# Reshaping a minibinder against a CheY-like chemotaxis protein

The target is a CheY-like chemotaxis protein from Actinomycetes.

Target sequence: MAVRCLIVDDSSRFIAAARGLLDGGAVSVVGAATTADDALQKIDELRPDVVLLDIDLGPESGFEVARRLGERVESERAGSERAGSEGAESERAGSGGAGGPRVILISARARADYEDLIAAVPVAGFLGKLELSPAAIIEMVSSC

Starting binder sequence: SPLMSAAAIRRMVRSPPDDRELKQAIALAASMYTSEDDLRRFIDEVRRNVSDPDMLRWLRDLEEQFLREIREEEAAQ

Here is the predicted structure of the unmutated complex.
């Protein structure tokens, strides 16, 4: 099964180029978003496995989007535990939320510029934009 | 300063195993420039490392497309 990927970047040029590079094999690009609010809506609509999230979204920060996603996954888990009488073991399988996508931060800048900020958000990892490939995405989400 | 050095551009052109992968890498890198002058410099450096006529034609078309898009983005500010 192909890994279903959403691209979040405020550049239409980058989105088009990234689709050309990534889509068609082990990765399927199921959508794209240019703002934080559009990204959250598309995550709900498309239920991607992976979100490629640009740190620079113009007036918005990809770190803020990552935090909002983490908060949303936590809120969904708390609501599910309140409603269900069953054990929550199936919902707590690992560090990522069972209902949320894996997030990979992307940037034109080096990881070293963001080391502390990356560590503070609930993401699977970081890839430089020039290092994007289907294999790099698969490796990053498989290592968890 | 430029996104890619001349040496990095040369490595990119020589690394991919086929023309399709090379075009994808060039388009990705080109998509990240937001200045007409920087994009022209990038494409000129790629052009210095390519001799295939089909690739040169493709580079010309890519540059025209992205220059147009940069100008449209600047006009929208």
């Amino acid at each position: 099964m192909a890994v279903r990927c959403l691209i979040v970047d405020d550049s239409s040029r980058f989105i088009a180029a990234a689709r050309g590079l990534l889509d068609g094999g082990a990765v399927s690009v199921v959508g794209a978003a240019t703002t934080a609010d559009d990204a959250l809506q598309k995550i709900d609509e498309l239920r991607p496995d992976v979100v490629l999230l640009d740190i620079d979204l113009g007036p918005e920060s990809g770190f803020e989007v990552a935090r909002r996603l983490g908060e949303r996954v936590e809120s969904e888990r708390a609501g599910s535990e309140r409603a269900g009488s069953e054990g929550a073991e199936s919902e707590r399988a690992g560090s990522g939320g069972a209902g949320g996508p894996r997030v990979i931060l992307i940037s034109a800048r080096a990881r070293a510029d963001y080391e502390d900020l990356i560590a503070a958000v609930p993401v699977a990892g970081f890839l430089g934009k020039l290092e994007l490939s289907p294999a790099a995405i698969i490796e990053m989400v498989s290592s968890c | 300063s430029p996104l890619m050095s001349a040496a990095a551009i040369r490595r990119m052109v020589r690394s991919p195993p086929d023309d399709r992968e090379l075009k994808q890498a060039i388009a990705l890198a080109a998509s990240m420039y937001t200045s007409e002058d920087d994009l022209r410099r990038f494409i000129d450096e790629v052009r210095r490392n390519v001799s295939d006529p089909d690739m040169l034609r493709w580079l010309r078309d890519l540059e025209e497309q992205f220059l147009r898009e940069i100008r449209e983005e600047e006009a929208a500010q």

All structures and outcomes here are computed predictions, and none has been measured in an experiment.

## Binder helices 2 and 4

Step 1. Binder Ala30, in helix 2, has no steady contact with the target. Is the A30G variant predicted to be a stronger binder?

Result: No, it is predicted to bind about as well. Gly30 only grazes target Arg13, and the lost methyl group seems to matter little. The starting sequence remains the working design.

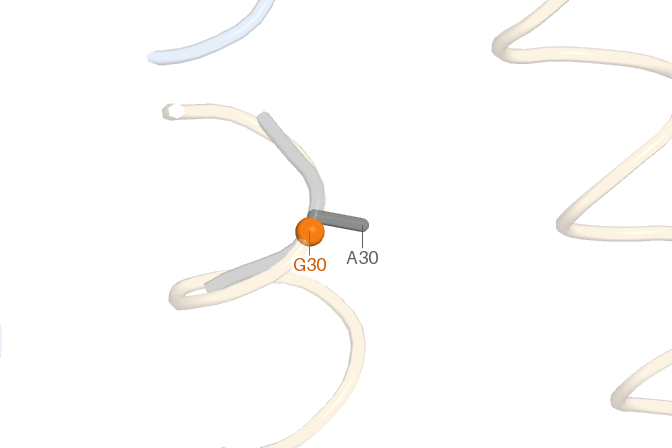
The A30G site, with no target residue near enough to draw; close-ups show old side chains in gray, new ones in orange and target residues in blue. Each close-up shows one of several predicted models, with close polar atoms joined by dashes; the text counts only contacts that most of the models share.

Step 2. Binder Met4 rests on target Leu130, and Gln24 hydrogen-bonds to the backbone of target Gly20 and touches Leu21. Binder Leu28 covers target Phe14, Ala17 and Ala18, while Ser31 meets target Arg13. Are M4L, Q24K, L28Y and S31F together good or bad for predicted binding?

Result: Very bad, and the set is dropped. No reliable binding arrangement emerges. The new rings may crowd the interface, but no single replacement can be blamed.

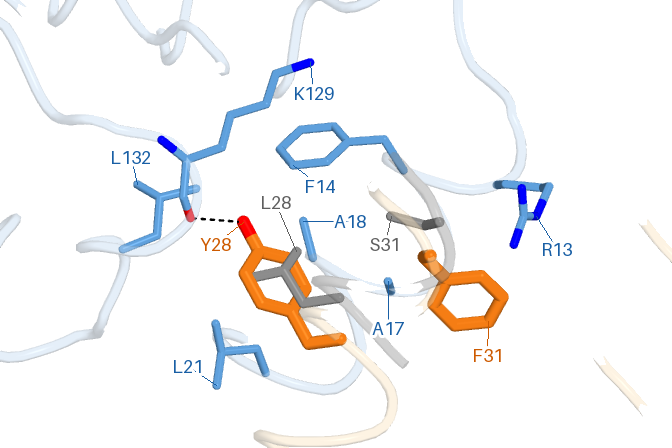
L28Y and S31F, with target residues including Arg13, Phe14, Ala17 and Leu21.

Step 3. Binder Phe66 and Glu69, in helix 4, both lie against target Arg13. Which way does predicted binding move with F66R and E69F?

Result: Sharply downward, and neither is kept. The binder's placement becomes uncertain. Adding a positive charge and removing a negative one probably makes a poor setting for the target's arginine.

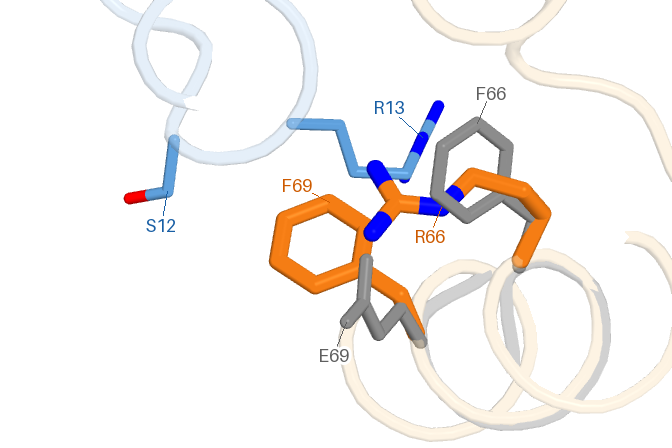
F66R and E69F laid onto the earlier design's pose, beside target Ser12 and Arg13.

## Along helix 2

Step 4. Binder Ala25 makes no lasting target contact. Is the A25H variant expected to bind more strongly?

Result: Yes, and it becomes the working design. His25 brushes target Leu21, which binder Leu28 now also contacts. Better coverage of this hydrophobic side chain may explain the gain.

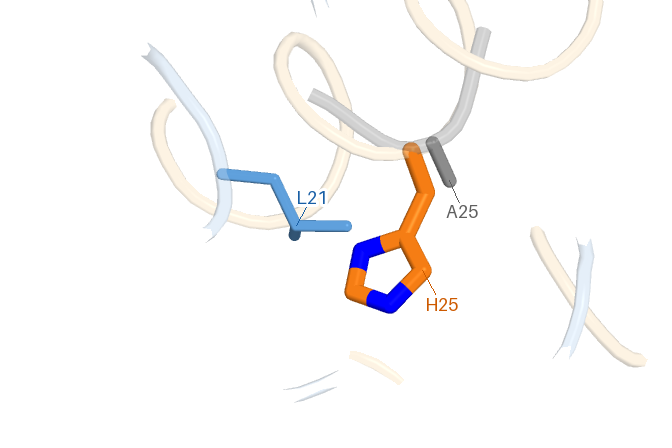
A25H next to target Leu21.

Step 5. Binder Met32 sits against target Phe14, Ala108, Lys129 and Leu130, while Ala30 has no steady partner. Is M32L with A30G good or bad for modelled binding?

Result: Good, and both are carried forward. Leu32 gives up target Ala108 but keeps the rest, and Gly30 stays clear. Since A30G alone made little difference earlier, leucine is the likelier cause, perhaps because it fills this largely nonpolar site with a less flexible side chain.

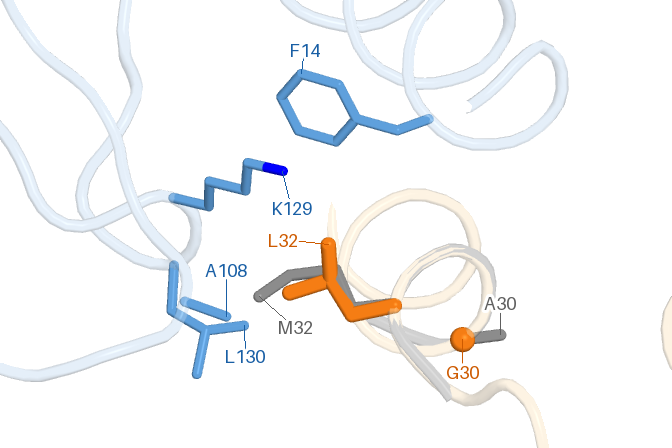
M32L and A30G, with target Phe14, Ala108, Lys129 and Leu130.

Step 6. Binder Gln24 contacts target Gly20 and Leu21, and Ala27 grazes target Ala17. Binder Leu28 spans target Phe14, Ala17, Ala18 and Leu21, and Glu73 forms a salt bridge with target Arg13. Which way do Q24M, A27G, L28D and E73S shift predicted binding?

Result: Far downward, so all are discarded. No dependable complex is predicted. Aspartate puts a charge against a hydrophobic patch and serine cannot form the salt bridge, and either could contribute.

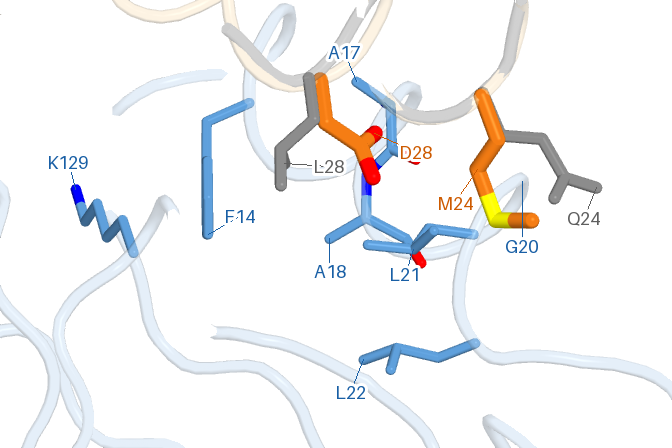
L28D and Q24M laid onto the earlier design's pose, near target Phe14, Ala17, Gly20 and Leu21.

## The loop after helix 2

Step 7. Binder Tyr33 hydrogen-bonds through its backbone to target Arg13. Is Y33F predicted to strengthen binding?

Result: No, predicted binding is weaker, and tyrosine stays. Phe33 keeps the backbone bond, so the contacts do not explain the loss.

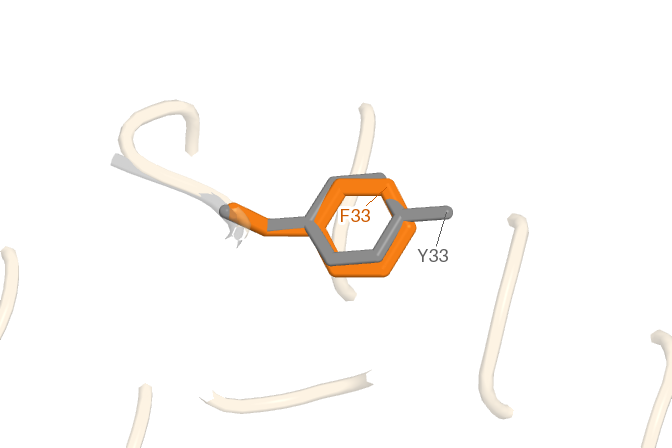
The Y33F site, with no target residue close enough to draw.

Step 8. Binder Thr34 only skims target Arg13. Is T34Q good or bad for expected binding?

Result: Neither, and the working design stands. Gln34 skims the same arginine, and binder Leu3 settles against target Leu130 with no clear benefit. Position 34 appears peripheral.

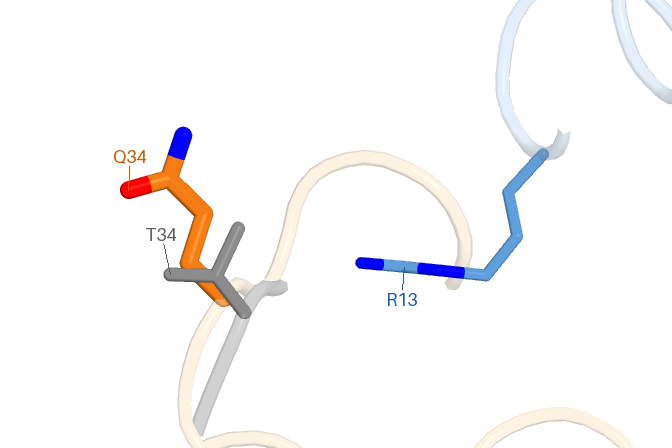
T34Q beside target Arg13.

## Facing target Leu21, Phe14 and Leu130

Step 9. Binder His25 rests on target Leu21, and Ile70 lightly touches target Arg13. In which direction do H25L and I70V move predicted binding?

Result: There is no clear shift, and the pair is not adopted. Leu25 and Val70 each make only glancing contact with the same partners. Histidine does not seem essential at 25.

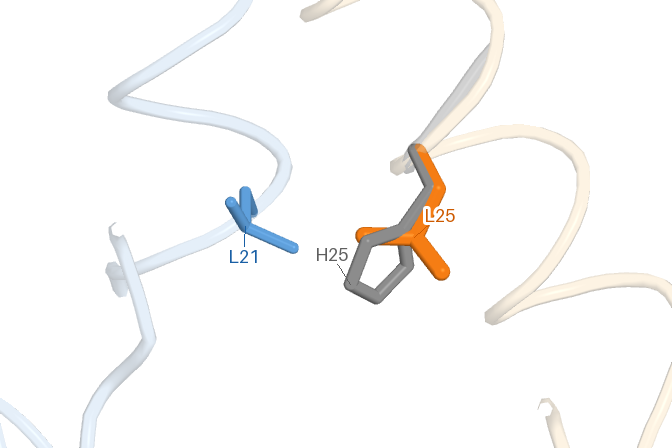
H25L beside target Leu21.

Step 10. Binder His25 lies on target Leu21, and Leu32 on target Phe14, Lys129 and Leu130. Is the H25D and L32Q variant a stronger binder in the model?

Result: No, it is predicted to be far weaker and is set aside. Its position on the target is unresolved. Both replacements bring strongly polar groups to hydrophobic surfaces, probably shedding water without compensation.

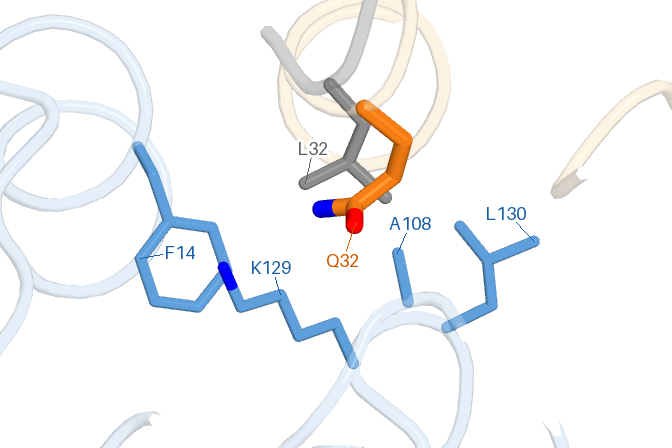
L32Q among target Phe14, Ala108, Lys129 and Leu130.

Step 11. Binder Leu32 contacts target Phe14, Lys129 and Leu130, and Glu73 pairs with target Arg13. Are L32M and E73Q good or bad for predicted binding?

Result: Bad, and neither is retained. Met32 reaches target Ala108 but loses Phe14, while Gln73 offers a neutral hydrogen bond in place of the salt bridge. Either change could account for the decline.

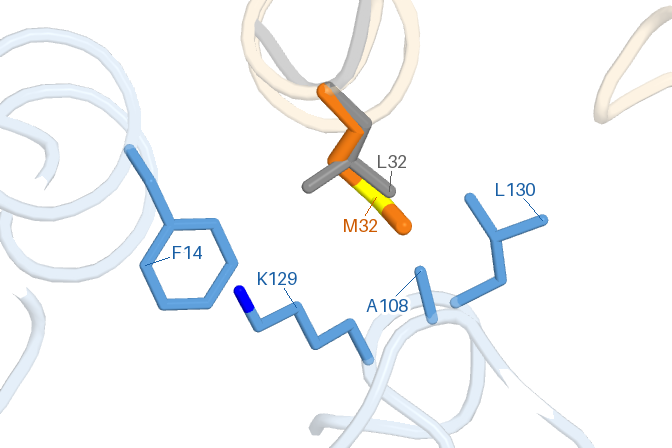
L32M with target Phe14, Ala108, Lys129 and Leu130.

Step 12. Binder Leu32 again starts against target Phe14, Lys129 and Leu130. Which way does L32Y alone take computed binding?

Result: Steeply downward, so leucine remains. The model finds no convincing placement for the binder. A rigid ring with a polar tip is probably too bulky for a site that accepts leucine or methionine.

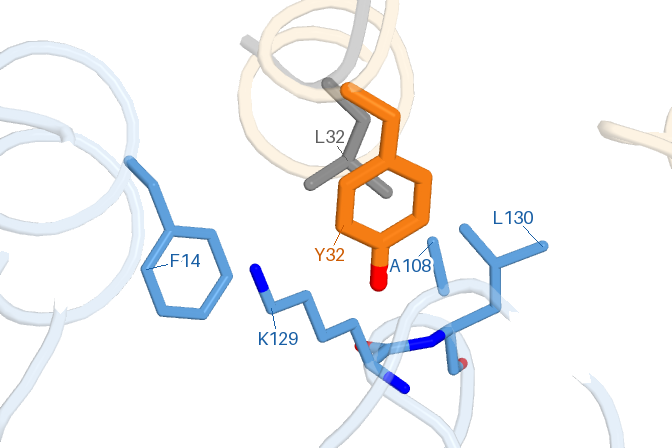
L32Y amid target Phe14, Ala108, Lys129 and Leu130.

Step 13. Binder Gln24 lies against target Gly20 and Leu21 and hydrogen-bonds to the Gly20 backbone. Is the Q24K variant predicted to bind more strongly?

Result: Yes, and Lys24 joins the working design. The hydrogen bond disappears, but contact with both residues persists. Lysine's long hydrocarbon stem may suit this surface, though the contacts alone do not explain the gain. Its presence in step 2 shows how a group can conceal a useful replacement.

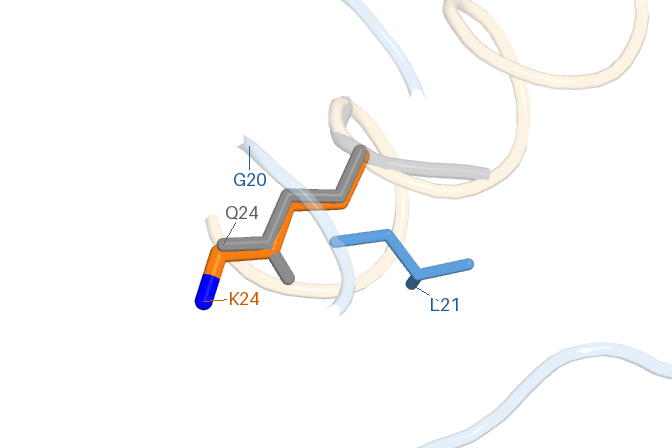
Q24K beside target Gly20 and Leu21.

Step 14. Binder Ala29 just reaches target Leu130. Is A29E good or bad for modelled binding?

Result: Bad, and alanine is kept. Glu29 makes fuller contact with target Leu130, but a carboxylate is likely a poor neighbor for leucine. More contact need not mean a better fit.

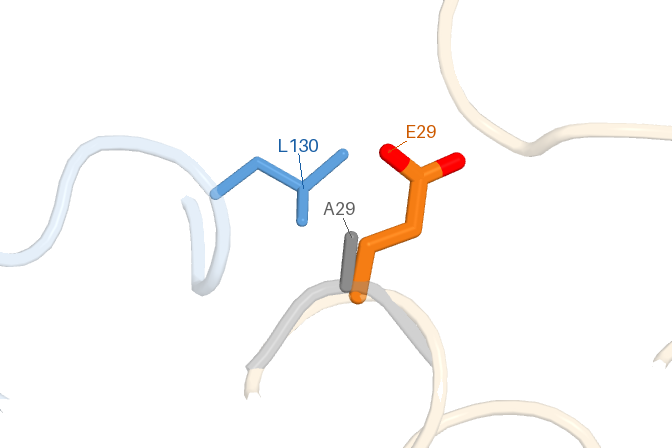
A29E next to target Leu130.

## Around target Arg13 and Phe14

Step 15. Binder Leu3 grazes target Ala108 and Leu130. Binder Ser31 lies against target Arg13, with a backbone hydrogen bond to it. Which way does predicted binding go with L3Q and S31G?

Result: Strongly downward, and both are dropped. No trustworthy binding geometry remains. Glycine may loosen the helix where it holds the arginine, although the loss of Leu3 could also matter.

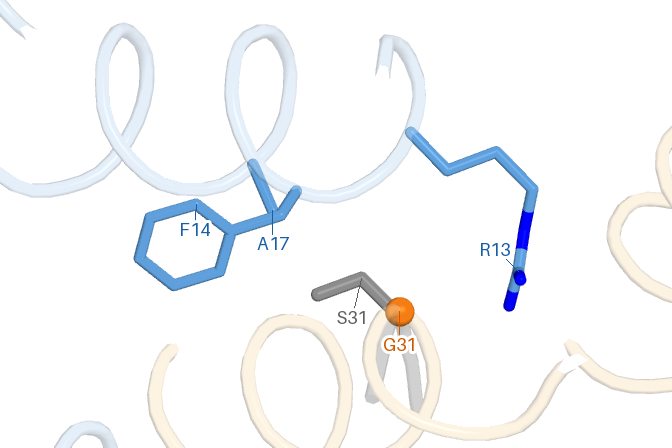
S31G near target Arg13, Phe14 and Ala17.

Step 16. Binder Ile70 makes only slight contact with target Arg13. Is the I70Y variant expected to be a stronger binder?

Result: No, it is expected to be weaker, and isoleucine stays. Tyr70 gets no better hold on target Arg13, while binder Ser31 and Tyr33 lose their backbone hydrogen bonds to it. The larger ring may disturb the arginine's seating.

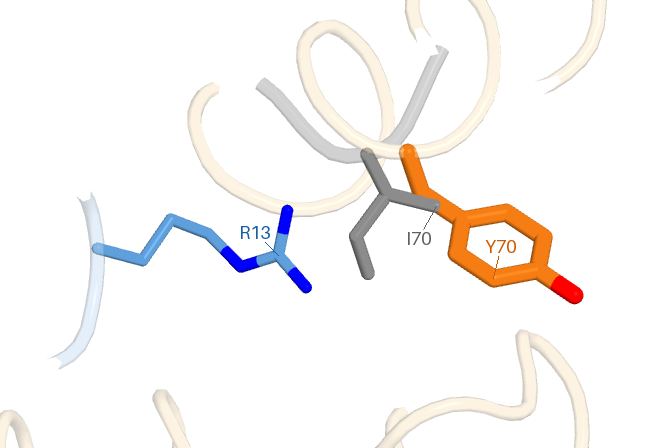
I70Y beside target Arg13.

Step 17. Binder Leu3 skims target Ala108 and Leu130, and Leu28 covers target Phe14, Ala17, Ala18 and Leu21. Binder Glu69 lies against target Arg13, which Ile70 brushes. Are L3I, L28F, E69P and I70L good or bad for predicted binding?

Result: Very bad, and none is kept. Ile3 rests on target Leu130, Phe28 extends to target Lys129 and Leu132, and Leu70 still brushes target Arg13. However, Pro69 loses steady contact and binder Glu73 loses its salt bridge. Proline may distort helix 4, though its effect is not isolated.

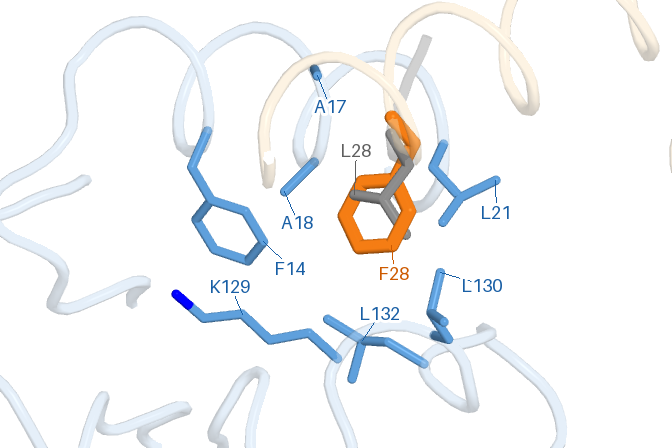
L28F with target residues including Phe14, Leu21, Lys129 and Leu132.

Step 18. Binder Leu28 contacts target Phe14, Ala17, Ala18 and Leu21, and Phe66 contacts target Arg13. Binder Glu45, in helix 3, and Glu74 have no steady target partners. Which way do L28V, E45G, F66Y and E74K move predicted binding?

Result: Upward, and all enter the working design. Val28 releases only target Ala18, and binder Ser31 now reaches target Phe14. Tyr66 keeps a ring against the arginine, while Gly45 and Lys74 remain off the interface. The smaller valine may let helix 2 settle differently, but the credit belongs to the group.

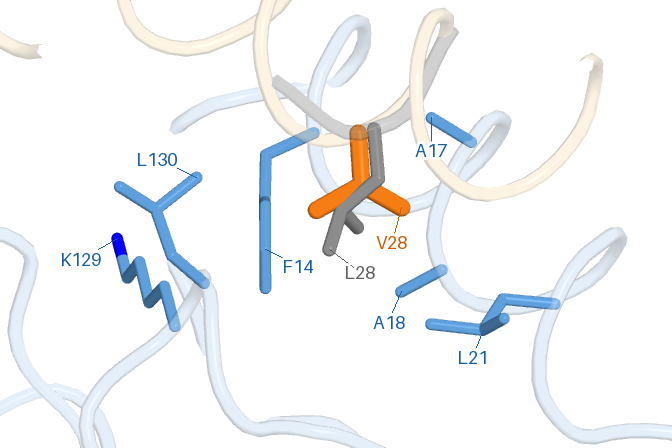
L28V with target residues including Phe14, Ala17, Ala18 and Leu21.

Step 19. Binder Glu69 lies against target Arg13. Is the E69R variant predicted to be a stronger binder?

Result: No, it is predicted to be much weaker, and glutamate stays. Arg69 still touches target Arg13 and adds a hydrogen bond to target Ser12. Repulsion between the arginines, with the loss of a favorable negative charge, probably outweighs that bond.

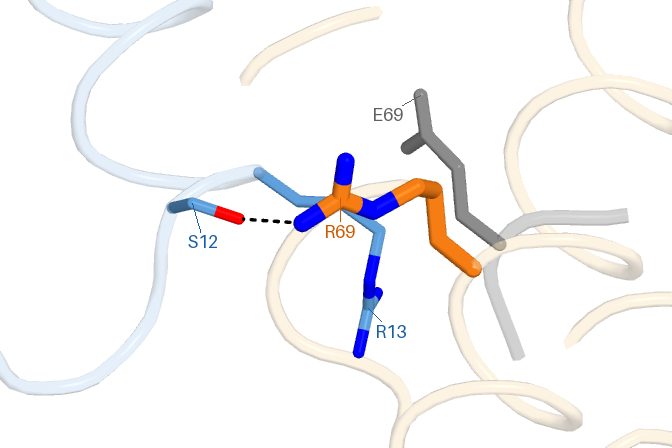
E69R beside target Ser12 and Arg13.

## The interface as a whole

The best design comes from step 18 and carries Q24K, A25H, L28V, A30G, M32L, E45G, F66Y and E74K. Its interface is modelled with confidence, and its predicted binding is far better than the starting binder's.

Final binder sequence: SPLMSAAAIRRMVRSPPDDRELKKHIAVAGSLYTSEDDLRRFIDGVRRNVSDPDMLRWLRDLEEQYLREIREEKAAQ

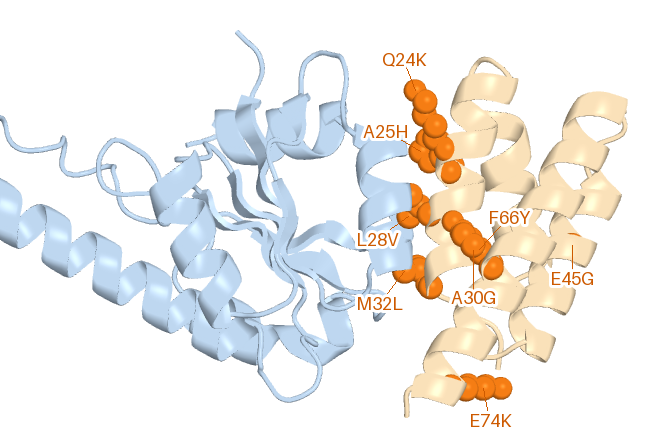
The final complex, with the target in pale blue, the binder in pale orange and side chains that differ from the start as orange spheres.

Around target Arg13, the predictions favor a mix of charge, packing and backbone hydrogen bonds. Binder Glu69 and Glu73 supply negative charge, with Glu73 forming the salt bridge. An aromatic ring at 66 lies against the arginine, and the backbones of Ser31 and Tyr33 bond to it. Tyrosine is preferred to phenylalanine at 33.

On the hydrophobic surface, the predictions favor modest aliphatic side chains: binder Val28 against target Phe14, Ala17 and Leu21, and binder Leu32 against target Phe14, Lys129 and Leu130. Binder Lys24 and His25 add coverage of target Leu21, and binder Met4 rests on target Leu130.

The predictions argue most directly against arginine at binder position 69, tyrosine at 32 or 70, and glutamate at 29. Evidence from combined replacements also suggests avoiding rings at 28 or 31, aspartate at 25 or 28, glycine at 31, glutamine at 32, arginine at 66, proline at 69 and loss of the charge at 73.